# Nanobody designs against a BrnT family toxin

A glutamate on a strand, between a hydrophobic patch and an asparagine-bearing loop, is the landmark of this site on a BrnT family toxin from Pseudomonadota.

Target sequence: MTFDEAITVFYDDHAILIADPDHSFYEERFLLLGRSERSNILVVVHCERDNNLRIISARKATKQETIQYGRQQ

Starting nanobody: QVQLQESGGGLVQAGGSLRLSCAASGTFSFFLSMGWYRQAPGKEREFVAAITYGGSTDYADSVKGRFTISRDNAKNTVYLQMNSLKPEDTAVYYCAVSRLRGLRGGEADYWGQGTQVTVSS

This is the structural model for those sequences.
Amino acid sequence: MTFDEAITVFYDDHAILIADPDHSFYEERFLLLGRSERSNILVVVHCERDNNLRIISARKATKQETIQYGRQQ
Amino acid sequence: QVQLQESGGGLVQAGGSLRLSCAASGTFSFFLSMGWYRQAPGKEREFVAAITYGGSTDYADSVKGRFTISRDNAKNTVYLQMNSLKPEDTAVYYCAVSRLRGLRGGEADYWGQGTQVTVSS
Repeated sequence: MTFDEAITVFYDDHAILIADPDHSFYEERFLLLGRSERSNILVVVHCERDNNLRIISARKATKQETIQYGRQQ
Repeated sequence: QVQLQESGGGLVQAGGSLRLSCAASGTFSFFLSMGWYRQAPGKEREFVAAITYGGSTDYADSVKGRFTISRDNAKNTVYLQMNSLKPEDTAVYYCAVSRLRGLRGGEADYWGQGTQVTVSS
């Protein structure tokens, strides 16, 4: 999964921002569950660094996460 | 298309307070940074304050301790509480938002039309 595709999830008006419930002592991370421009449902792990967005990782959503995304529509 | 609607500007006596609001409307998604710039007559537009989605704030030195920025992520709305206003705060205040970047660098993806703040002595 390329970060070029992952960044397009941030333009999904229906994306769900999920805070990490086990927040790290060294960096707050967020999960964005949403649809990419290629119509993949992705989970994008990201943080803020120097007041800019930094993508840490991206993966396809699980079946349960895809169901969660669909219920928020 | 994102539209930004500022409100809360006006005329106030020195030492007074105003609260600015800016709501993003239209088709929109995640905005990392929302904030404010201002431009006084004959001067360049200058950074005032910004706040990220996660709540990290940034203030120009000239407004620290007097201005407080906040945001309501559910409404995509940013607020600027301006206390202890001085005549030098007189300017047109512009809402600015960026999807993926901070605002202090002078660039934003969308700008509002501006709201006048006038502080009389």

All structures and binding effects here are computed predictions, with no laboratory measurement behind them. Numbering is sequential along each chain and follows no antibody scheme, and the landmark is target Glu48. Target residues are labelled as such; all others are the binder's. Each design is made from and compared with the template, the best design so far.

## 1. p.Tyr53Gly/p.Leu100Ala

Tyr53 in CDR2 rests on target Leu17. Leu100 in CDR3 contacts target Ile7, Phe10 and Leu53, pairing backbones with the last. Once these mutations are introduced, predicted binding weakens. No reliable pose emerges. Both remove hydrophobic surface, a likely cost, though their shares cannot be separated.

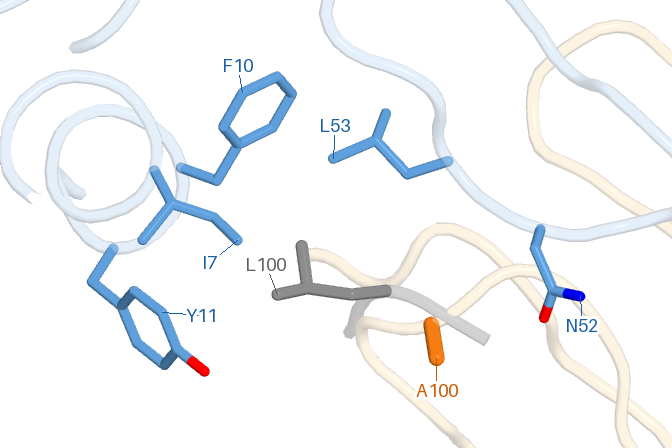
p.Leu100Ala overlaid on the template's pose, with the old side chain gray, the new orange, and target Ile7, Phe10 and Leu53 blue. These views use one predicted model apiece and draw its polar contacts as dashes; the text counts only contacts that most of the models share.

## 2. p.Ser29Leu/p.Arg99Trp

Ser29 in CDR1 grazes target Asp13, and Arg99 in CDR3 lies against target Tyr11. As modeled, the pair appears to impair binding. The pose is uncertain, but two hydrophobic replacements may suit this acidic edge poorly.

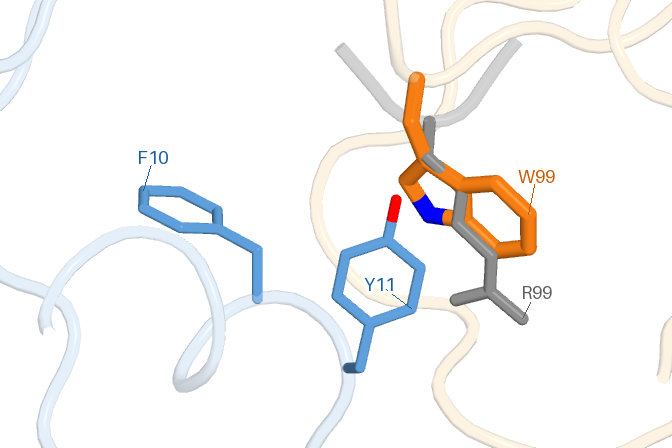
p.Arg99Trp overlaid on the template's pose, beside target Phe10 and Tyr11.

## 3. p.Phe28His/p.Gly102Asp

Phe28 in CDR1 brushes target Asp13, while Gly102 in CDR3 makes backbone hydrogen bonds to target Asn51 and Asn52. On this binder, the pair is predicted to hold about as well as the template, which stays.

Asp102 keeps those bonds, which need no side chain, and His28 remains peripheral. Ser56 gains a bond to target Asn51 while Leu100 leaves target Ile7, perhaps an even trade.

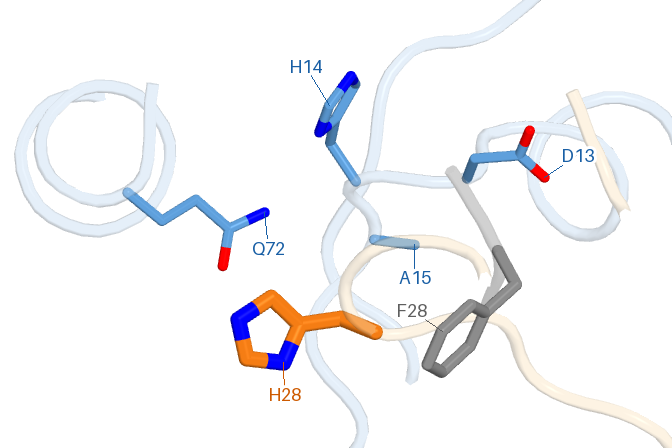
p.Phe28His near target Asp13, His14 and Ala15, with the template overlaid on the new pose.

## 4. p.Phe28Leu/p.Gly102Phe

The same positions change: Phe28 beside target Asp13, and Gly102 against target Asn51 and Asn52. This variant is computed to be a worse binder than the template. It has no dependable pose; a phenyl ring may crowd the polar loop.

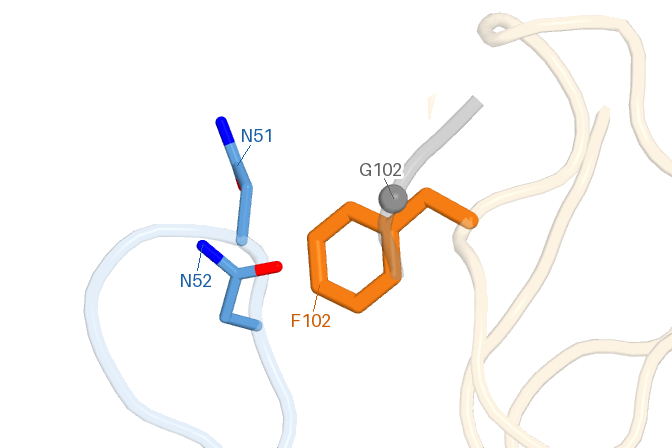
p.Gly102Phe beside target Asn51 and Asn52.

## 5. p.Ser56Thr/p.Asp58Glu

In CDR2, both residues skim target Asn51, and Ser56 also skims target Glu48. According to the prediction, the mutations make the binder worse at holding the target. Its placement is unresolved, and such faint original contacts do not explain the loss.

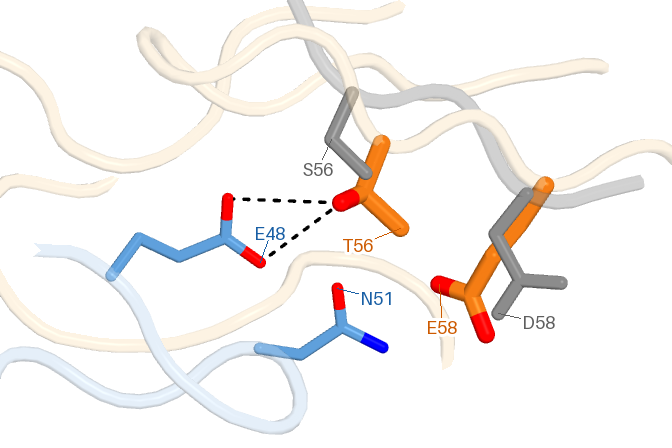
p.Ser56Thr/p.Asp58Glu near target Glu48 and Asn51.

## 6. p.Phe30Tyr/p.Gly54Thr

Phe30 in CDR1 leans on target Phe10, and the backbone of Gly54 in CDR2 bonds to target Glu48. With both mutations in place, predicted binding becomes far tighter. This is the new template.

Tyr30 keeps its contact, reaches target Leu17 and hydrogen-bonds to target His46. Thr54 adds a bond to target Glu48 and packs against target Glu28 and Phe30. Ser56 bonds to target Asn51, while Leu100 leaves target Ile7. Both new side chains plausibly help by combining packing with a satisfied hydroxyl, but neither is tested alone.

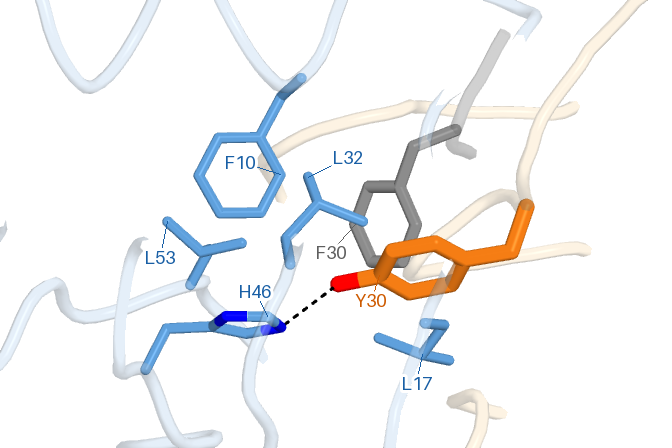
p.Phe30Tyr among target Phe10, Leu17 and His46.

## 7. p.Arg99Tyr/p.Gly102Arg

Arg99 now forms a salt bridge with target Asp13, bonds to the backbone of target Phe10 and touches target Tyr11. Gly102 holds the target's asparagine loop. The modeled pair appears to impair binding severely.

Arg102 preserves the backbone bonds, but Tyr99 offers only packing, and Thr54 loses its backbone bond to target Glu48. The missing polar contacts probably contribute.

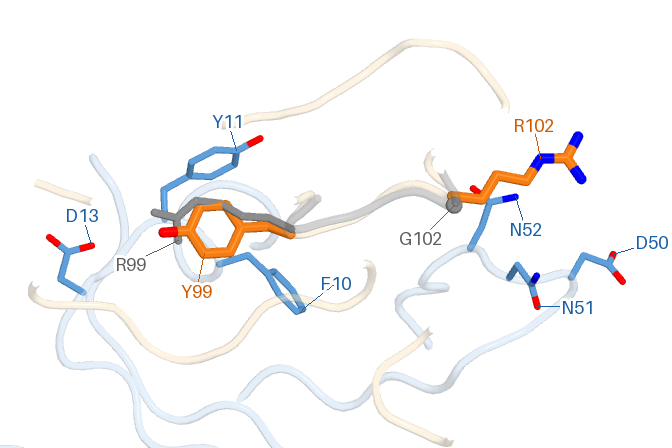
p.Arg99Tyr/p.Gly102Arg with target Phe10, Tyr11, Asp13 and Asn51.

## 8. p.Ser29Gly/p.Arg99Lys

Ser29 sits against target Ala15, and Arg99 engages target Phe10, Tyr11 and Asp13. With this pair, the binder is expected to grip more tightly, and it becomes the template.

Lys99 retains arginine's contacts, Gly29 pairs backbones with target Asp13, and Tyr30 settles against target His46. Glycine's flexibility may let CDR1 approach more closely while lysine conserves the charge.

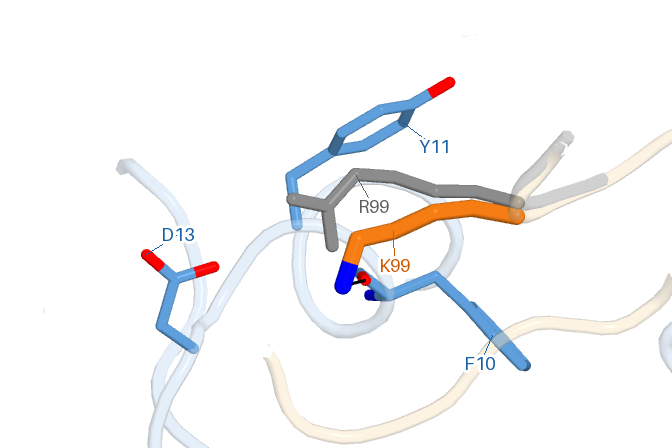
p.Arg99Lys beside target Phe10, Tyr11 and Asp13.

## 9. p.Gly29Ser/p.Leu32Ile/p.Thr52Gly

Gly29 bonds to target Asp13, and Leu32 in CDR1 contacts target Glu48, Asn52 and Leu53. Thr52 in CDR2 bonds to target Glu48 and touches target Asn51. The variant is a better predicted binder than the template and replaces it.

Ser29 has no lasting contact. Target Asn51 now meets Ile32 and bonds to Ser33 and the Gly52 backbone, though it loses a bond to Ser56. Tyr30 reaches target Leu32 and bonds to target His46. Removing the side chain at 52 may let the target's loop nestle closer.

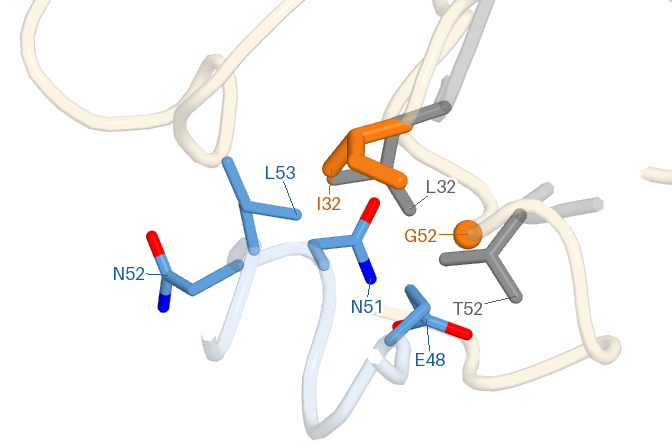
p.Leu32Ile/p.Thr52Gly with target Glu48, Asn51, Asn52 and Leu53.

## 10. p.Phe28His/p.Thr54Asn/p.Asp109Ile

Phe28 now covers target Asp13, Ala15 and Leu17. Thr54 bonds to target Glu48, and Asp109 in CDR3 to target Tyr11. Once all three change, predicted binding becomes much weaker, without a credible pose. Isoleucine cannot reproduce aspartate's hydrogen bonding, and His28, tolerated earlier, may cost more now that the position is engaged.

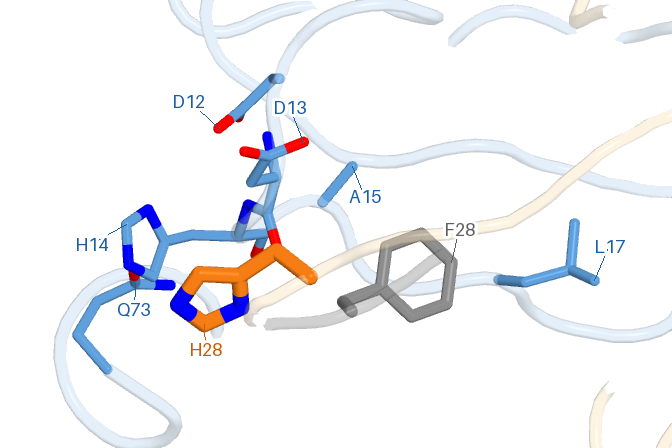
p.Phe28His overlaid on the template's pose, near target Asp13, Ala15 and Leu17.

## 11. p.Thr54Gly/p.Thr57Ala

Thr54 contacts target Glu28, Phe30 and Glu48, whereas Thr57 in CDR2 hardly reaches target Asn51. Modeled together, the mutations appear to impair binding.

Gly54 keeps only the backbone bond, Ala57 makes no stable contact, and Asp109 parts from target Tyr11. Losing the Thr54 side chain seems the likelier cause, consistent with design 6.

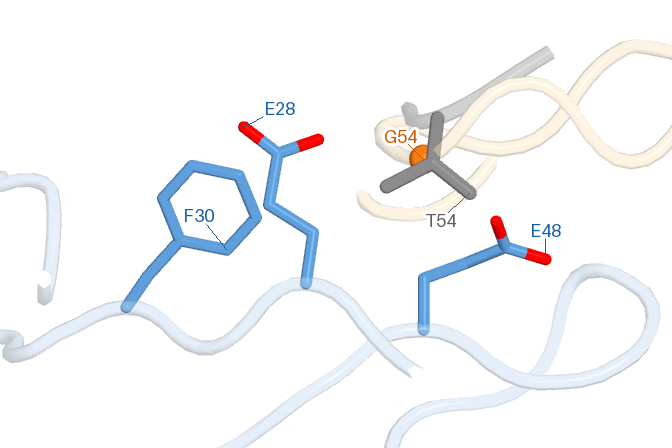
p.Thr54Gly beside target Glu28, Phe30 and Glu48.

## 12. p.Tyr30Phe/p.Gly52Thr

Tyr30 lies in the hydrophobic patch and bonds to target His46; Gly52 bonds to target Asn51. With these reversions, the binder is predicted to hold more loosely.

Phe30 loses that bond and its contact with target Leu32. Thr52 regains target Glu48, but Ser33 separates from target Asn51. The missing tyrosine hydroxyl, the added bulk at 52, or both could be responsible.

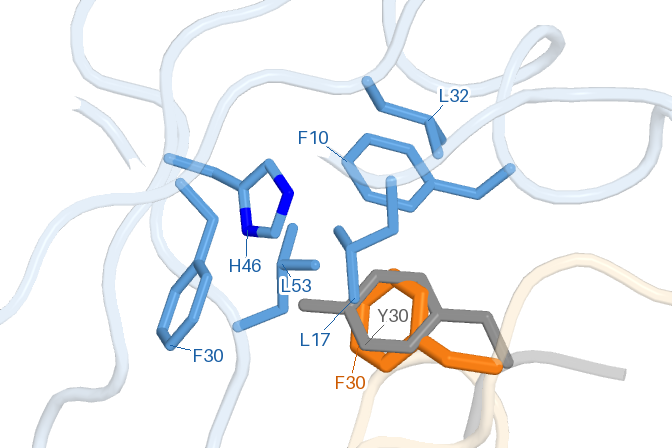
p.Tyr30Phe among target Phe10, Leu17, Leu32 and His46.

## 13. p.Ile32Tyr/p.Lys99Met/p.Leu100Ser

Ile32 touches target Glu48 and Asn51 through Leu53. Lys99 and Leu100 meet target Phe10 and Tyr11, with Leu100 also on target Ile7. The computed variant is a far worse binder than the template and cannot be placed reliably. Crowding at 32, lost charge at 99 and lost hydrophobic packing at 100 are all plausible causes.

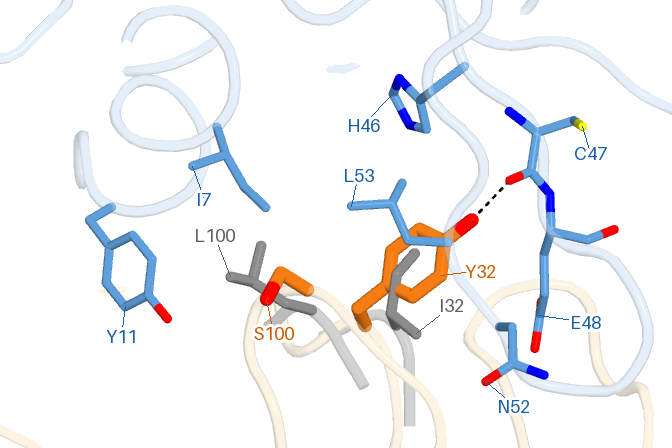
p.Ile32Tyr/p.Leu100Ser with target Ile7, Tyr11, Glu48 and Leu53.

## 14. p.Tyr30Asn/p.Leu100Met/p.Gly102Leu

Tyr30 and Leu100 share target Phe10, and Gly102 bonds to target Asn51 and Asn52. The prediction makes this binder much worse at holding the target. No trustworthy pose results. Asparagine is probably too small and polar to replace the ring, though the other mutations may also hurt.

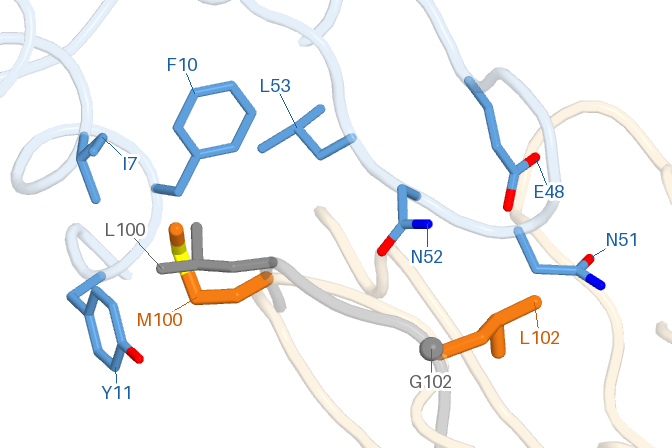
p.Leu100Met/p.Gly102Leu with target Ile7, Phe10, Asn51 and Asn52.

## 15. p.Gly55Ser/p.Asp58Phe

In CDR2, Gly55 grazes target Glu48 and Asp58 grazes target Asn51. Once the pair is introduced, the nanobody becomes a weaker predicted binder.

Phe58 gains packing against target Asp50 and Asn51, and Ser56 bonds to the latter. However, Ile51 and Gly52 lose their backbone bonds to that asparagine, which suggests that the new contacts displace more valuable ones.

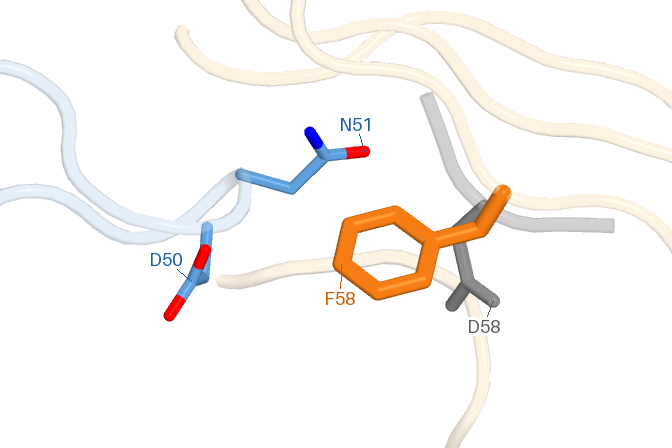
p.Asp58Phe beside target Asp50 and Asn51.

## 16. p.Tyr53Gln/p.Thr57Leu/p.Asp109Leu

Tyr53 spans target Leu17, Phe30 and Glu48, Thr57 skims target Asn51, and Asp109 bonds to target Tyr11. In the model, this combination appears to impair binding greatly and leaves the pose in doubt. Losing the ring's packing and the aspartate's hydrogen bond could account for it.

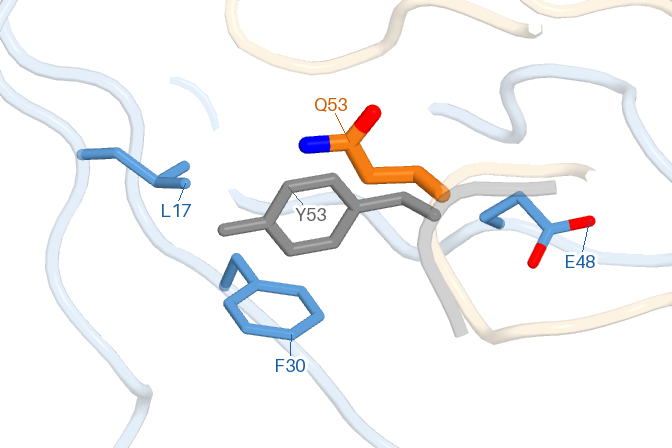
p.Tyr53Gln overlaid on the template's pose, near target Leu17, Phe30 and Glu48.

## 17. p.Gly52Arg/p.Thr54Tyr/p.Leu100His

Gly52 bonds to target Asn51, Thr54 bonds to target Glu48, and Leu100 covers target Ile7, Phe10 and Tyr11. For this trio, the expected grip is far looser. No convincing pose forms. Large residues may overfill the CDR2 interface, while histidine brings polarity to a hydrophobic surface.

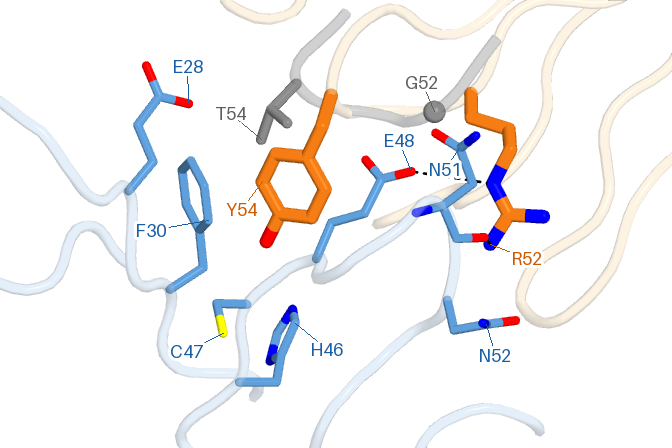
p.Gly52Arg/p.Thr54Tyr with target Glu28, Phe30, Glu48 and Asn51.

## 18. p.Ile32Gly/p.Ser33Glu/p.Lys99Arg

Ile32 rests on target Glu48 and Asn51 through Leu53, its CDR1 neighbor Ser33 bonds to target Asn51, and Lys99 meets target Phe10 and Tyr11. This variant is predicted to be a far worse binder than the template.

Gly32 loses nearly all contact, Glu33 puts negative charge near target Glu48, and Ile51 and Gly52 release target Asn51. Arg99 forms a salt bridge with target Asp13 and served in earlier templates, so lost packing and repulsion are the likelier causes.

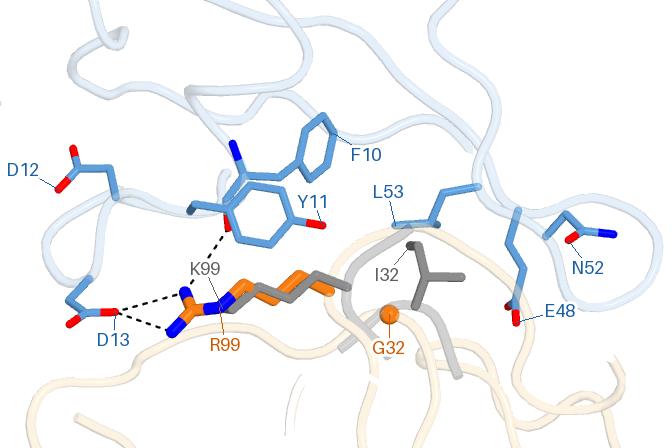
p.Ile32Gly/p.Lys99Arg with target Phe10, Tyr11, Asp13, Glu48 and Leu53.

## What the predictions favor

The best is design 9, predicted to bind far better than the start. It carries p.Phe30Tyr/p.Leu32Ile/p.Thr52Gly/p.Gly54Thr/p.Arg99Lys, with position 29 back at serine.

Final sequence: QVQLQESGGGLVQAGGSLRLSCAASGTFSYFISMGWYRQAPGKEREFVAAIGYTGSTDYADSVKGRFTISRDNAKNTVYLQMNSLKPEDTAVYYCAVSKLRGLRGGEADYWGQGTQVTVSS

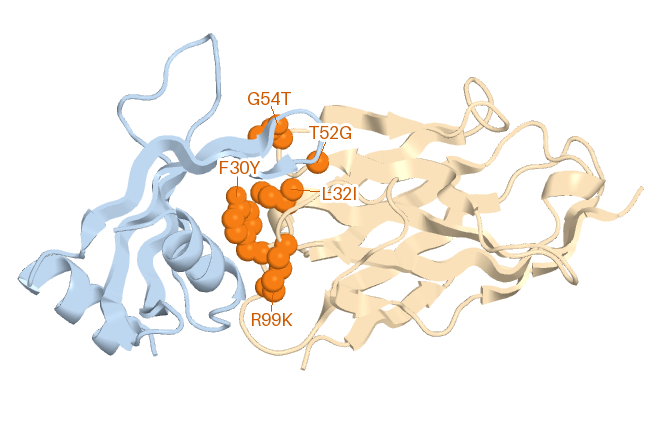
The final complex, with the target pale blue, the binder pale orange and side chains that differ from the start as orange spheres.

Because mutations always come in groups, preferences at single positions are inferences. Over the target's hydrophobic surface, the predictions favor aromatic rings at binder positions 28, 30 and 53 and branched aliphatic side chains at 32 and 100. Tyrosine at 30 also supplies a hydroxyl for target His46.

Around target Glu48 and Asn51, they favor small residues that hydrogen-bond at close range: Ser33, Gly52, Thr54 and Gly102, although aspartate seems tolerated at 102. Near target Tyr11 and Asp13, they favor a positive side chain at 99 and a hydrogen-bonding aspartate at 109.

They disfavor shrinking the hydrophobic anchors, removing the charge at 99, placing an acid at 33 near target Glu48, and adding bulk at 52, 58 or 102, where it risks the backbone bonds to the target's asparagine loop.